The target is 8-oxo-dGTP diphosphatase from Bacteroidota.

Target sequence: MIKVTCAVIIKNGLILAVQRNATQSNPLKWEFPGGKIENGESETDCLLREIQEELEIKVKLDQRLTPVQCNYERNPIELIPYLVTHLSGAIQLQEHIDFKWLLPEELESMDWADADLPVVQEVLNLTSENLIERRV

Starting minibinder sequence: SQAAIDAATDAAISAEIKILRDLYKKNAGKLPKPVLRKIMETHQGLVELQKRLRKEKRERERREGGERRRR

Co-folded model of the target and the binder:
């Protein structure tokens, strides 16, 4: 079982999306940043480590979102999203080729990796309930 | 020290990763596609190396922390 965290990063009502490298699986697809949980590592330690390594920013953890179950060639994976708030730092990409800060209404226009689509829907539901914007 | 070597190695790899990403983005649409693909393959190889080295460092530190011996 592979567990993966990802971060829905909010800054001033905008949501961060990052773009996969052209040579990775799901090439050039958009996703929320994150990575595999290592042995002996908690979800939140993994999330903070991946954000620092991939983006060089500081964030505040706000809320665990709904895990997404999917099967890849008979190997189940679990994507565990967290809502987080940008605290400081400018995005400095490492692995990803590009990034965008999106308005909620722009989310559905992006070419998301399939596993991220349920997370996108949950984020849209939160914005329609004013939970994200009221917290900014 | 090993810590100093690890930090210098990681910083050097990070610098090369950023150069290759910037080169790709600056030249997208200007260079032949095989050249752009090679740039991104090199970038991805360095990213994977860096991830491996960082993971090895964390594993080494976990073993040494469990032993609690100071040099």
């Amino acid at each position: 079982m592979i567990k993966v965290t990802c971060a829905v990063i909010i800054k001033n009502g905008l949501i961060l999306a990052v773009q996969r490298n052209a040579t990775q699986s799901n090439p050039l697809k958009w996703e929320f940043p994150g990575g595999k949980i290592e042995n002996g590592e908690s979800e939140t330690d993994c999330l903070l480590r991946e954000i620092q390594e991939e983006l060089e920013i500081k964030v505040k953890l706000d809320q665990r979102l709904t895990p997404v179950q999917c099967n890849y060639e008979r190997n189940p994976i679990e994507l565990i999203p967290y809502l987080v708030t940008h605290l400081s730092g400018a995005i400095q990409l490492q692995e990803h080729i590009d990034f965008k800060w999106l308005l909620p209404e722009e989310l559905e226009s992006m070419d998301w990796a399939d596993a991220d689509l349920p997370v996108v829907q949950e984020v849209l539901n939160l914005t329609s309930e004013n939970l994200i914007e009221r917290r900014v | 020290s090993q810590a100093a070597i690890d930090a210098a190695t990681d910083a050097a790899i990070s610098a090369e990763i950023k150069i290759l990403r910037d080169l790709y983005k600056k030249n997208a649409g200007k260079l032949p596609k095989p050249v752009l693909r090679k740039i991104m393959e090199t970038h991805q190889g360095l990213v994977e190396l860096q991830k491996r080295l960082r993971k090895e460092k964390r594993e080494r530190e976990r073993r040494e922390g469990g032993e609690r011996r100071r040099r």

All structures here, and all verdicts on whether binding rises, falls or holds, are computed rather than measured.

## Mutant 1

What consequence does S14L+K25H+Q44L have for binding? Predicted binding becomes weaker, so the starting design remains the current lead. In it, binder S14 grazes target Q94, K25 lies against target I97 and forms a salt bridge with D98, and Q44 rests on target Q24. The edits remove polar groups and most of a positive charge, but the mutant cannot be placed reliably, leaving the cause uncertain.

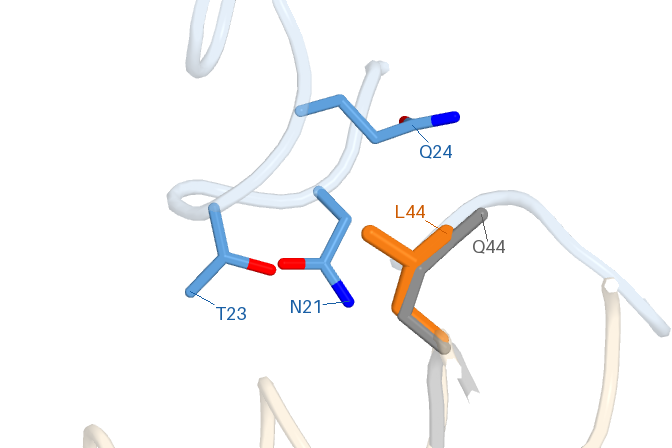
Q44L beside target N21, T23 and Q24, with the old side chain gray, the new one orange and target residues blue. Only one of the repeated predictions is pictured each time, with dashes for its possible hydrogen bonds; the text counts only contacts that most of the models share.

## Mutant 2

What happens when the binder carries M40L+E41F? Predicted binding improves, and this becomes the current lead. L40 keeps methionine's packing against target N21 and I97 and adds a backbone hydrogen bond to N21, while F41 takes over the contact with target T23. Binder K25 and H43 give up some contacts. The less flexible leucine may settle better here, though neither edit is tested alone.

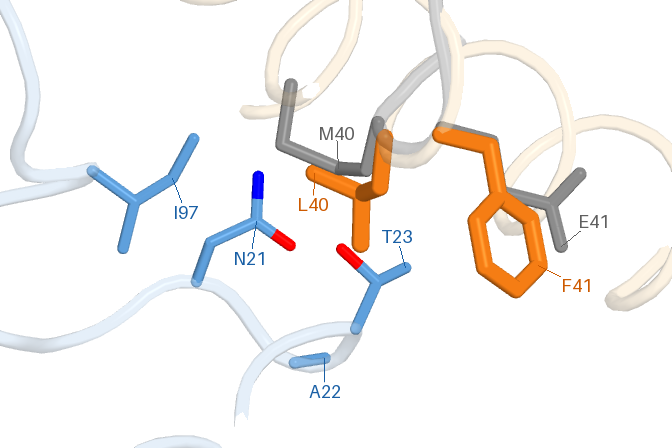
M40L+E41F with target N21, A22, T23 and I97.

## Mutant 3

If the current lead acquires I13L+F41E, which way does binding move? Sharply downward, the prediction says. Binder position 13 makes no lasting target contact with either side chain, position 41 still meets target T23, and binder H43 even regains contacts with target Q94 and E95. The contacts do not explain this drop.

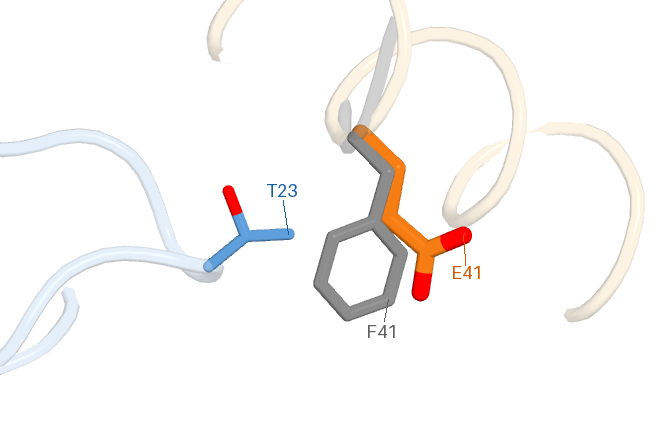
F41E beside target T23.

## Mutant 4

Does K51L+R54Q enhance binding? No, it greatly reduces predicted binding. In the current lead, K51 forms a salt bridge with target E95, and R54 leans on target E53 and hydrogen-bonds to its backbone. The mutant has no dependable docked structure, but removing positive charges opposite these glutamates is a plausible cause.

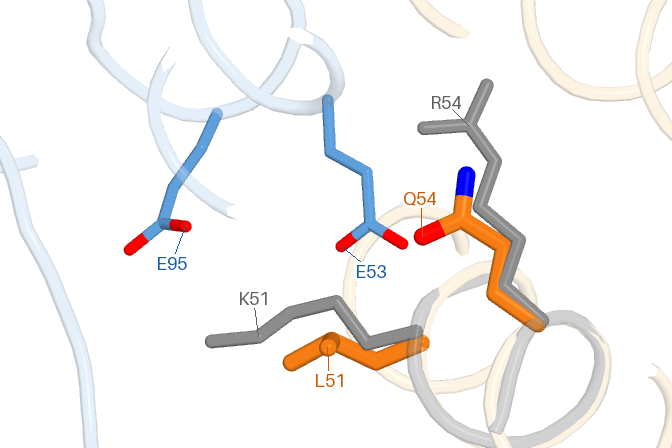
K51L+R54Q, overlaid on the earlier pose, with target E53 and E95.

## Mutant 5

True or false: with R21Y+Q44F+Q50E, the binder no longer binds as well as the current lead? True, it is predicted to bind far less well. Beforehand, binder R21 lies against target L93 and I97, Q44 meets target Q24, and Q50 brushes target Q94. Rigid rings may fit poorly where flexible polar side chains sat, but the mutant's placement is too uncertain to tell.

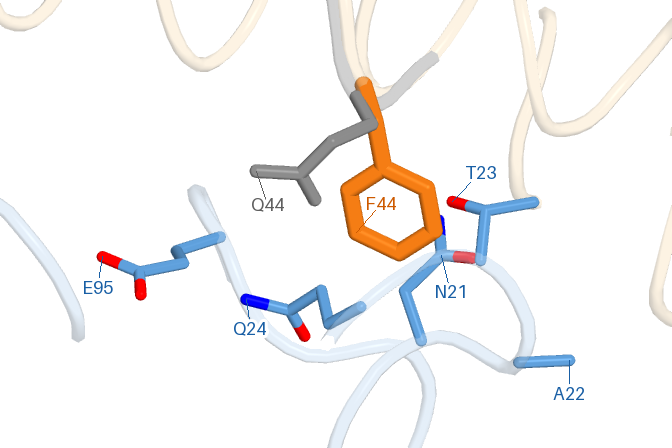
Q44F, overlaid on the earlier pose, near target N21, T23, Q24 and E95.

## Mutant 6

In the model, does R21Y+L40M+V47Y tighten or loosen the complex? It loosens it greatly. Binder R21 and L40 both touch target I97 in the current lead, and V47 sits against target E95. No convincing arrangement emerges for the mutant. Sharing R21Y with mutant 5 makes that edit a suspect without isolating it.

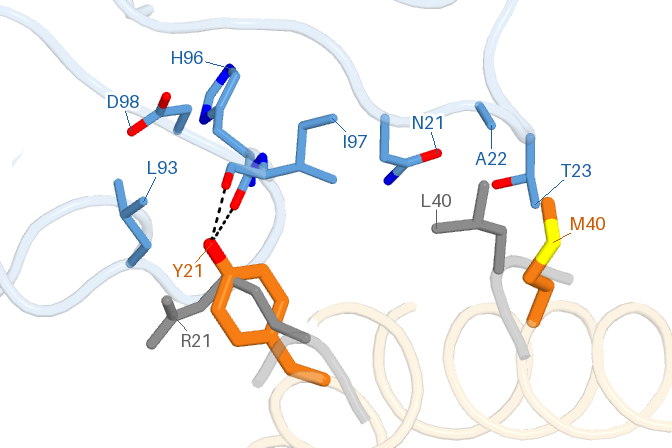
R21Y+L40M with target N21, L93, I97 and D98.

## Mutant 7

What does K33E+Q50R do to binding? Predicted binding becomes stronger, making this the current lead. Where binder Q50 only skimmed target Q94, R50 hydrogen-bonds to both its side chain and its backbone, although binder S14 and I17 lose contacts with that glutamine. Binder position 33 has no steady contact before or after. Arginine's reach and hydrogen-bond donors are the likelier explanation, but K33E may contribute.

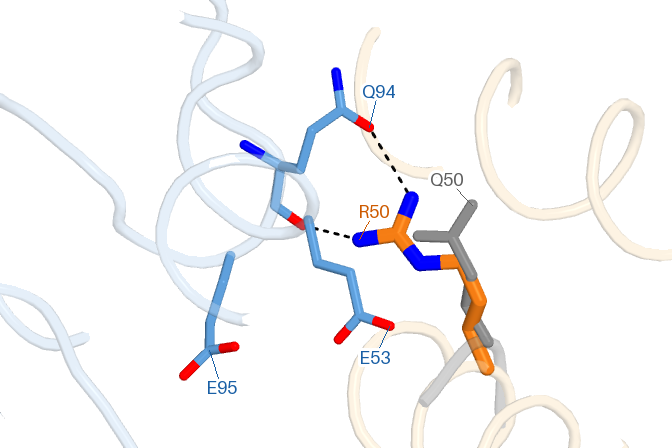
Q50R with target E53, Q94 and E95.

## Mutant 8

What happens to binding with R21Q+R70Q? It is expected to deteriorate greatly. Binder R21 lies along target L93 and I97, hydrogen-bonds to the I97 backbone and pairs with D98. The shorter, neutral Q21 bonds to the backbone of target L93 and H96 instead. Since binder position 70 stays off the interface, the lost packing and salt bridge probably matter most.

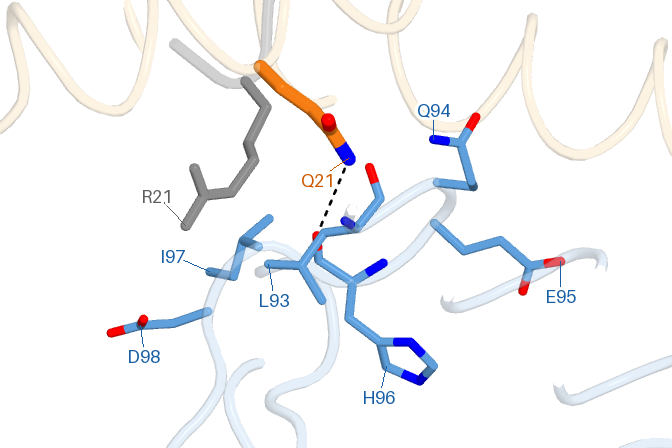
R21Q with target L93, H96, I97 and D98.

## Mutant 9

Suppose the current lead takes on K51L+R71Y: where does binding go? Steeply downward, in the model. L51 still touches target E95 but cannot form lysine's salt bridge, and binder position 71 has no stable contact either way. Together with mutant 4, this suggests that E95 needs a positive partner.

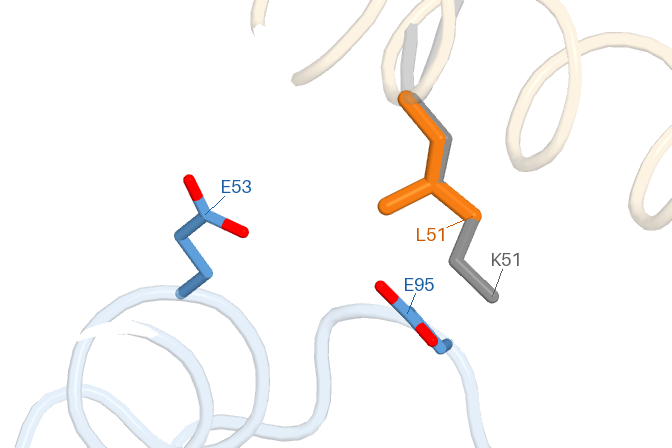
K51L beside target E53 and E95.

## Mutant 10

Does L40P+R70H enhance binding? No, predicted binding falls sharply. Binder L40 nestles against target N21 and I97, whereas R70 has no steady partner. The mutant cannot be positioned with confidence. Proline lacks the backbone NH that a helix relies on, so it may distort the binder's second helix at the interface.

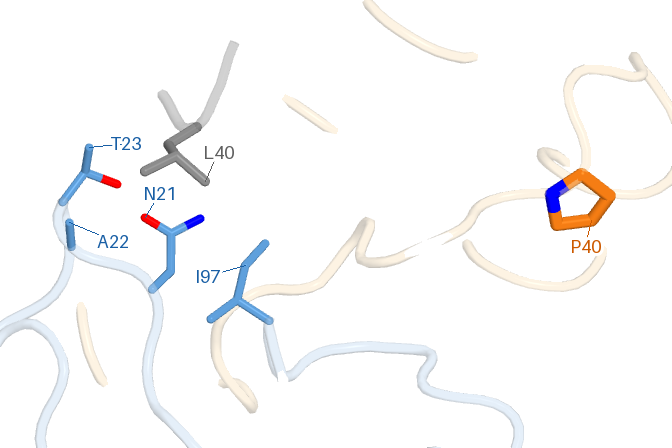
L40P, overlaid on the earlier pose, with target N21, A22, T23 and I97.

## Mutant 11

True or false: L40K+K55R leaves the binder binding less well than the current lead? True, and by a wide predicted margin. K40 touches target A22 in place of N21 and I97, and binder R21 loses its hydrogen bond to the I97 backbone. R55 meets target E38 as lysine did. The likelier problem is a charge where leucine covered a hydrophobic side chain.

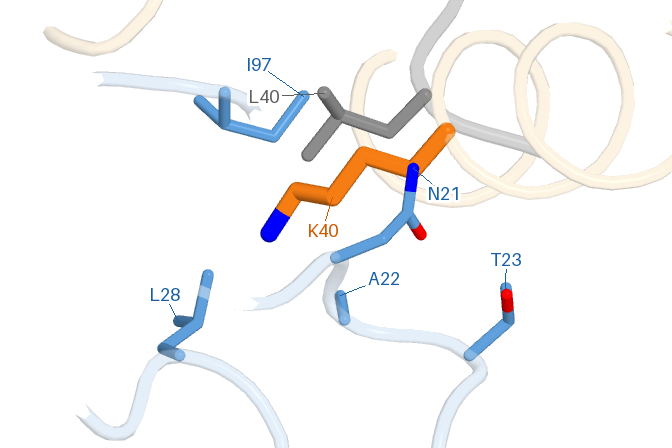
L40K with target N21, A22, T23 and I97.

## Mutant 12

Does S14A+F41E+R62K tighten or loosen the modelled complex? It tightens it, and this becomes the current lead. K62 hydrogen-bonds to the backbone of target N39, which arginine only grazed. E41 rests on target T23, where phenylalanine's contact had become marginal. A14, like serine, scarcely reaches target Q94, and binder R50 loses its bond to that residue's backbone. No edit can take sole credit, but F41E also appears in mutant 3, so it does not dictate the outcome alone.

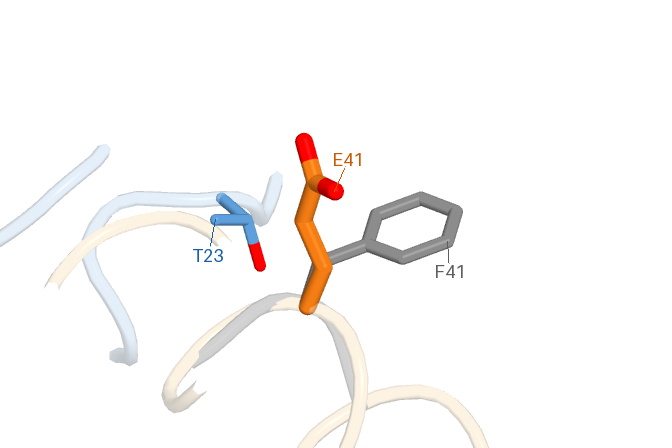
F41E next to target T23.

## Mutant 13

What consequence does H43F+Q44K have? Computed binding becomes much weaker. F43 touches target E95 but cannot make histidine's hydrogen bond to target N21. K44 keeps the contact with target Q24 and adds a bond to the T23 backbone. Meanwhile, binder R21 loses its salt bridge to target D98, and L40 leaves target I97. These losses seem to outweigh the gains.

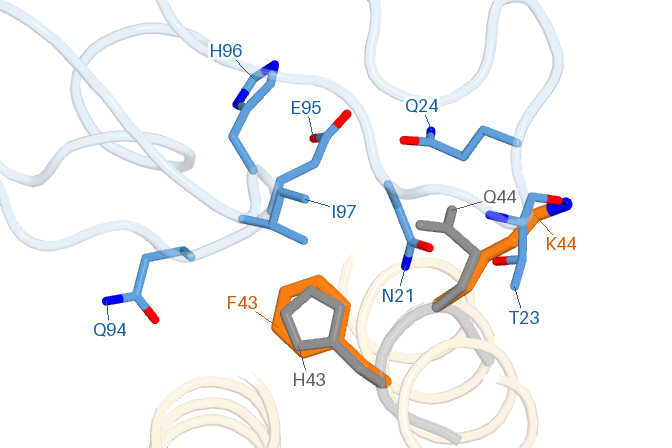
H43F+Q44K with target N21, T23, Q24 and E95.

## Mutant 14

What happens when the binder carries E41D+V47F+K62R? Predicted binding deteriorates markedly. D41 still meets target T23, while R62 drops the bond to target N39. F47 extends valine's contact with target E95 to E54 and Q94, and binder H43 gains contacts nearby. However, binder R21 trades its hold on target I97 and D98 for a bond to the L93 backbone. The bulky ring may shift the binder at that cost.

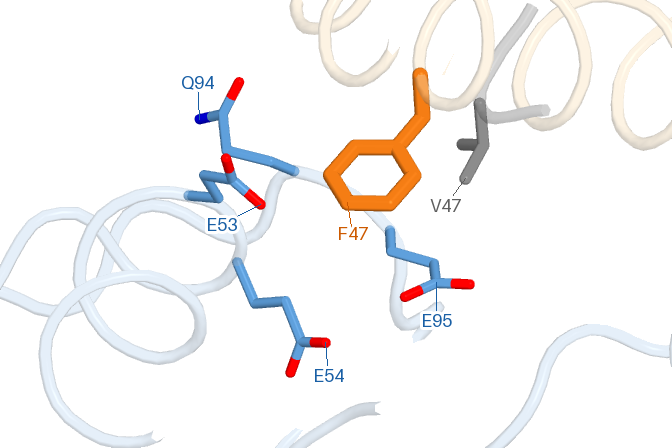
V47F with target E53, E54, Q94 and E95.

## Mutant 15

If the current lead acquires R37Q+L40R, which direction does binding move? Downward, by prediction. Binder R37 rests on target T23, which Q37 hardly reaches. R40 preserves leucine's contacts with target N21 but not with I97, and binder K51 adds packing against target E95. Reduced packing at I97 and T23 could account for the decline.

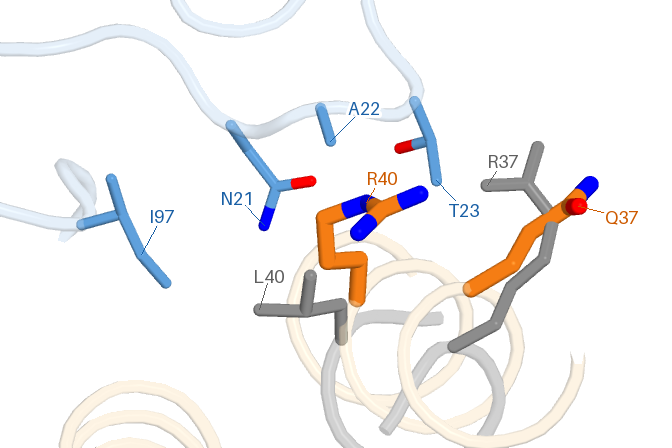
R37Q+L40R with target N21, A22, T23 and I97.

## Mutant 16

Does I17V+L40E enhance binding? No, it strongly reduces modelled binding. The smaller V17 keeps little of isoleucine's contact with target Q94. E40 retains the backbone hydrogen bond to target N21, but its packing moves from N21 and I97 to A22. Binder R21 also loses its salt bridge to target D98. Either charge appears to suit position 40 poorly, although each comes with another edit.

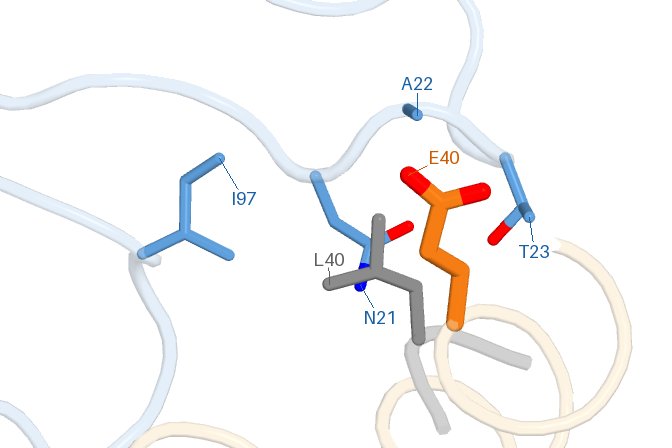
L40E with target N21, A22, T23 and I97.

## Mutant 17

True or false: with K25Y+R50L, binding falls short of the current lead's? True, it is predicted to fall far short. Binder K25 pairs with target D98 and R50 hydrogen-bonds to target Q94. Tyrosine lacks the charge for the first role and leucine the donors for the second, though without a trustworthy placement this explanation remains an inference.

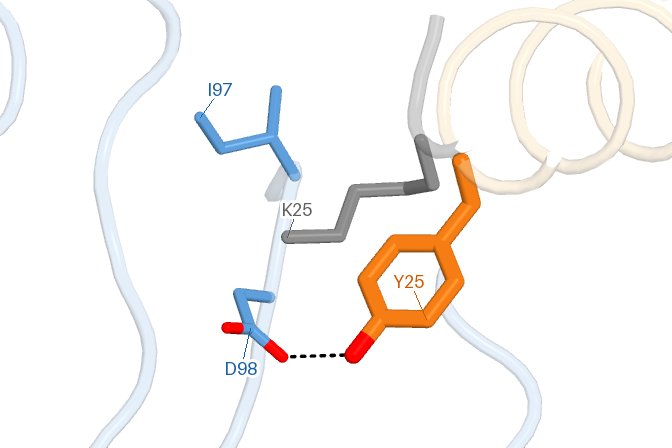
K25Y beside target I97 and D98.

## What this target wants

The best design overall is mutant 12, which differs from the start by S14A+K33E+M40L+Q50R+R62K. It is predicted to bind far better than the start, with a confidently modelled interface.

Final sequence: SQAAIDAATDAAIAAEIKILRDLYKKNAGKLPEPVLRKILETHQGLVELRKRLRKEKREREKREGGERRRR

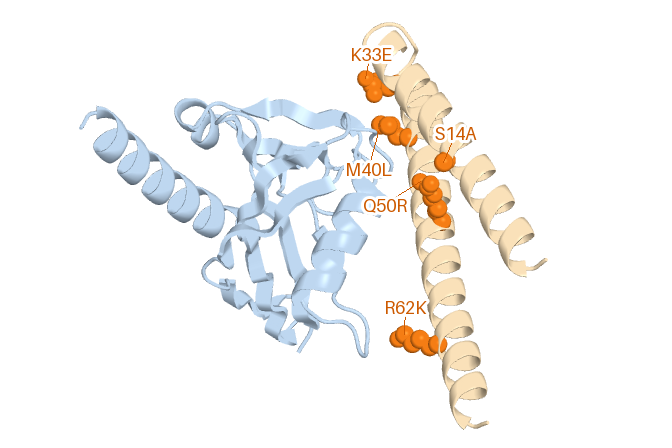
The final complex, with the target pale blue, the binder pale orange and side chains that differ from the start as orange spheres.

The predictions favor positive binder side chains opposite the target's acids: R21 and K25 at D98, K51 at E95, and R58, never varied, at E38 and E53. Arginine seems well suited to position 21 because it also lies along target L93 and I97.

They also favor hydrogen-bonding side chains facing the target's loops, with H43 at target N21, R50 at target Q94 and K62 at the backbone of target N39. Packing comes from binder L40 and Y24 against target I97, I17 against target Q94, and V47 against target E95.

They disfavor charge or proline at binder position 40, phenylalanine or tyrosine at 21, 43 or 47, and loss of the positive charge at 21, 25 or 51. Because every mutant combines edits, these preferences are inferred from patterns across the designs.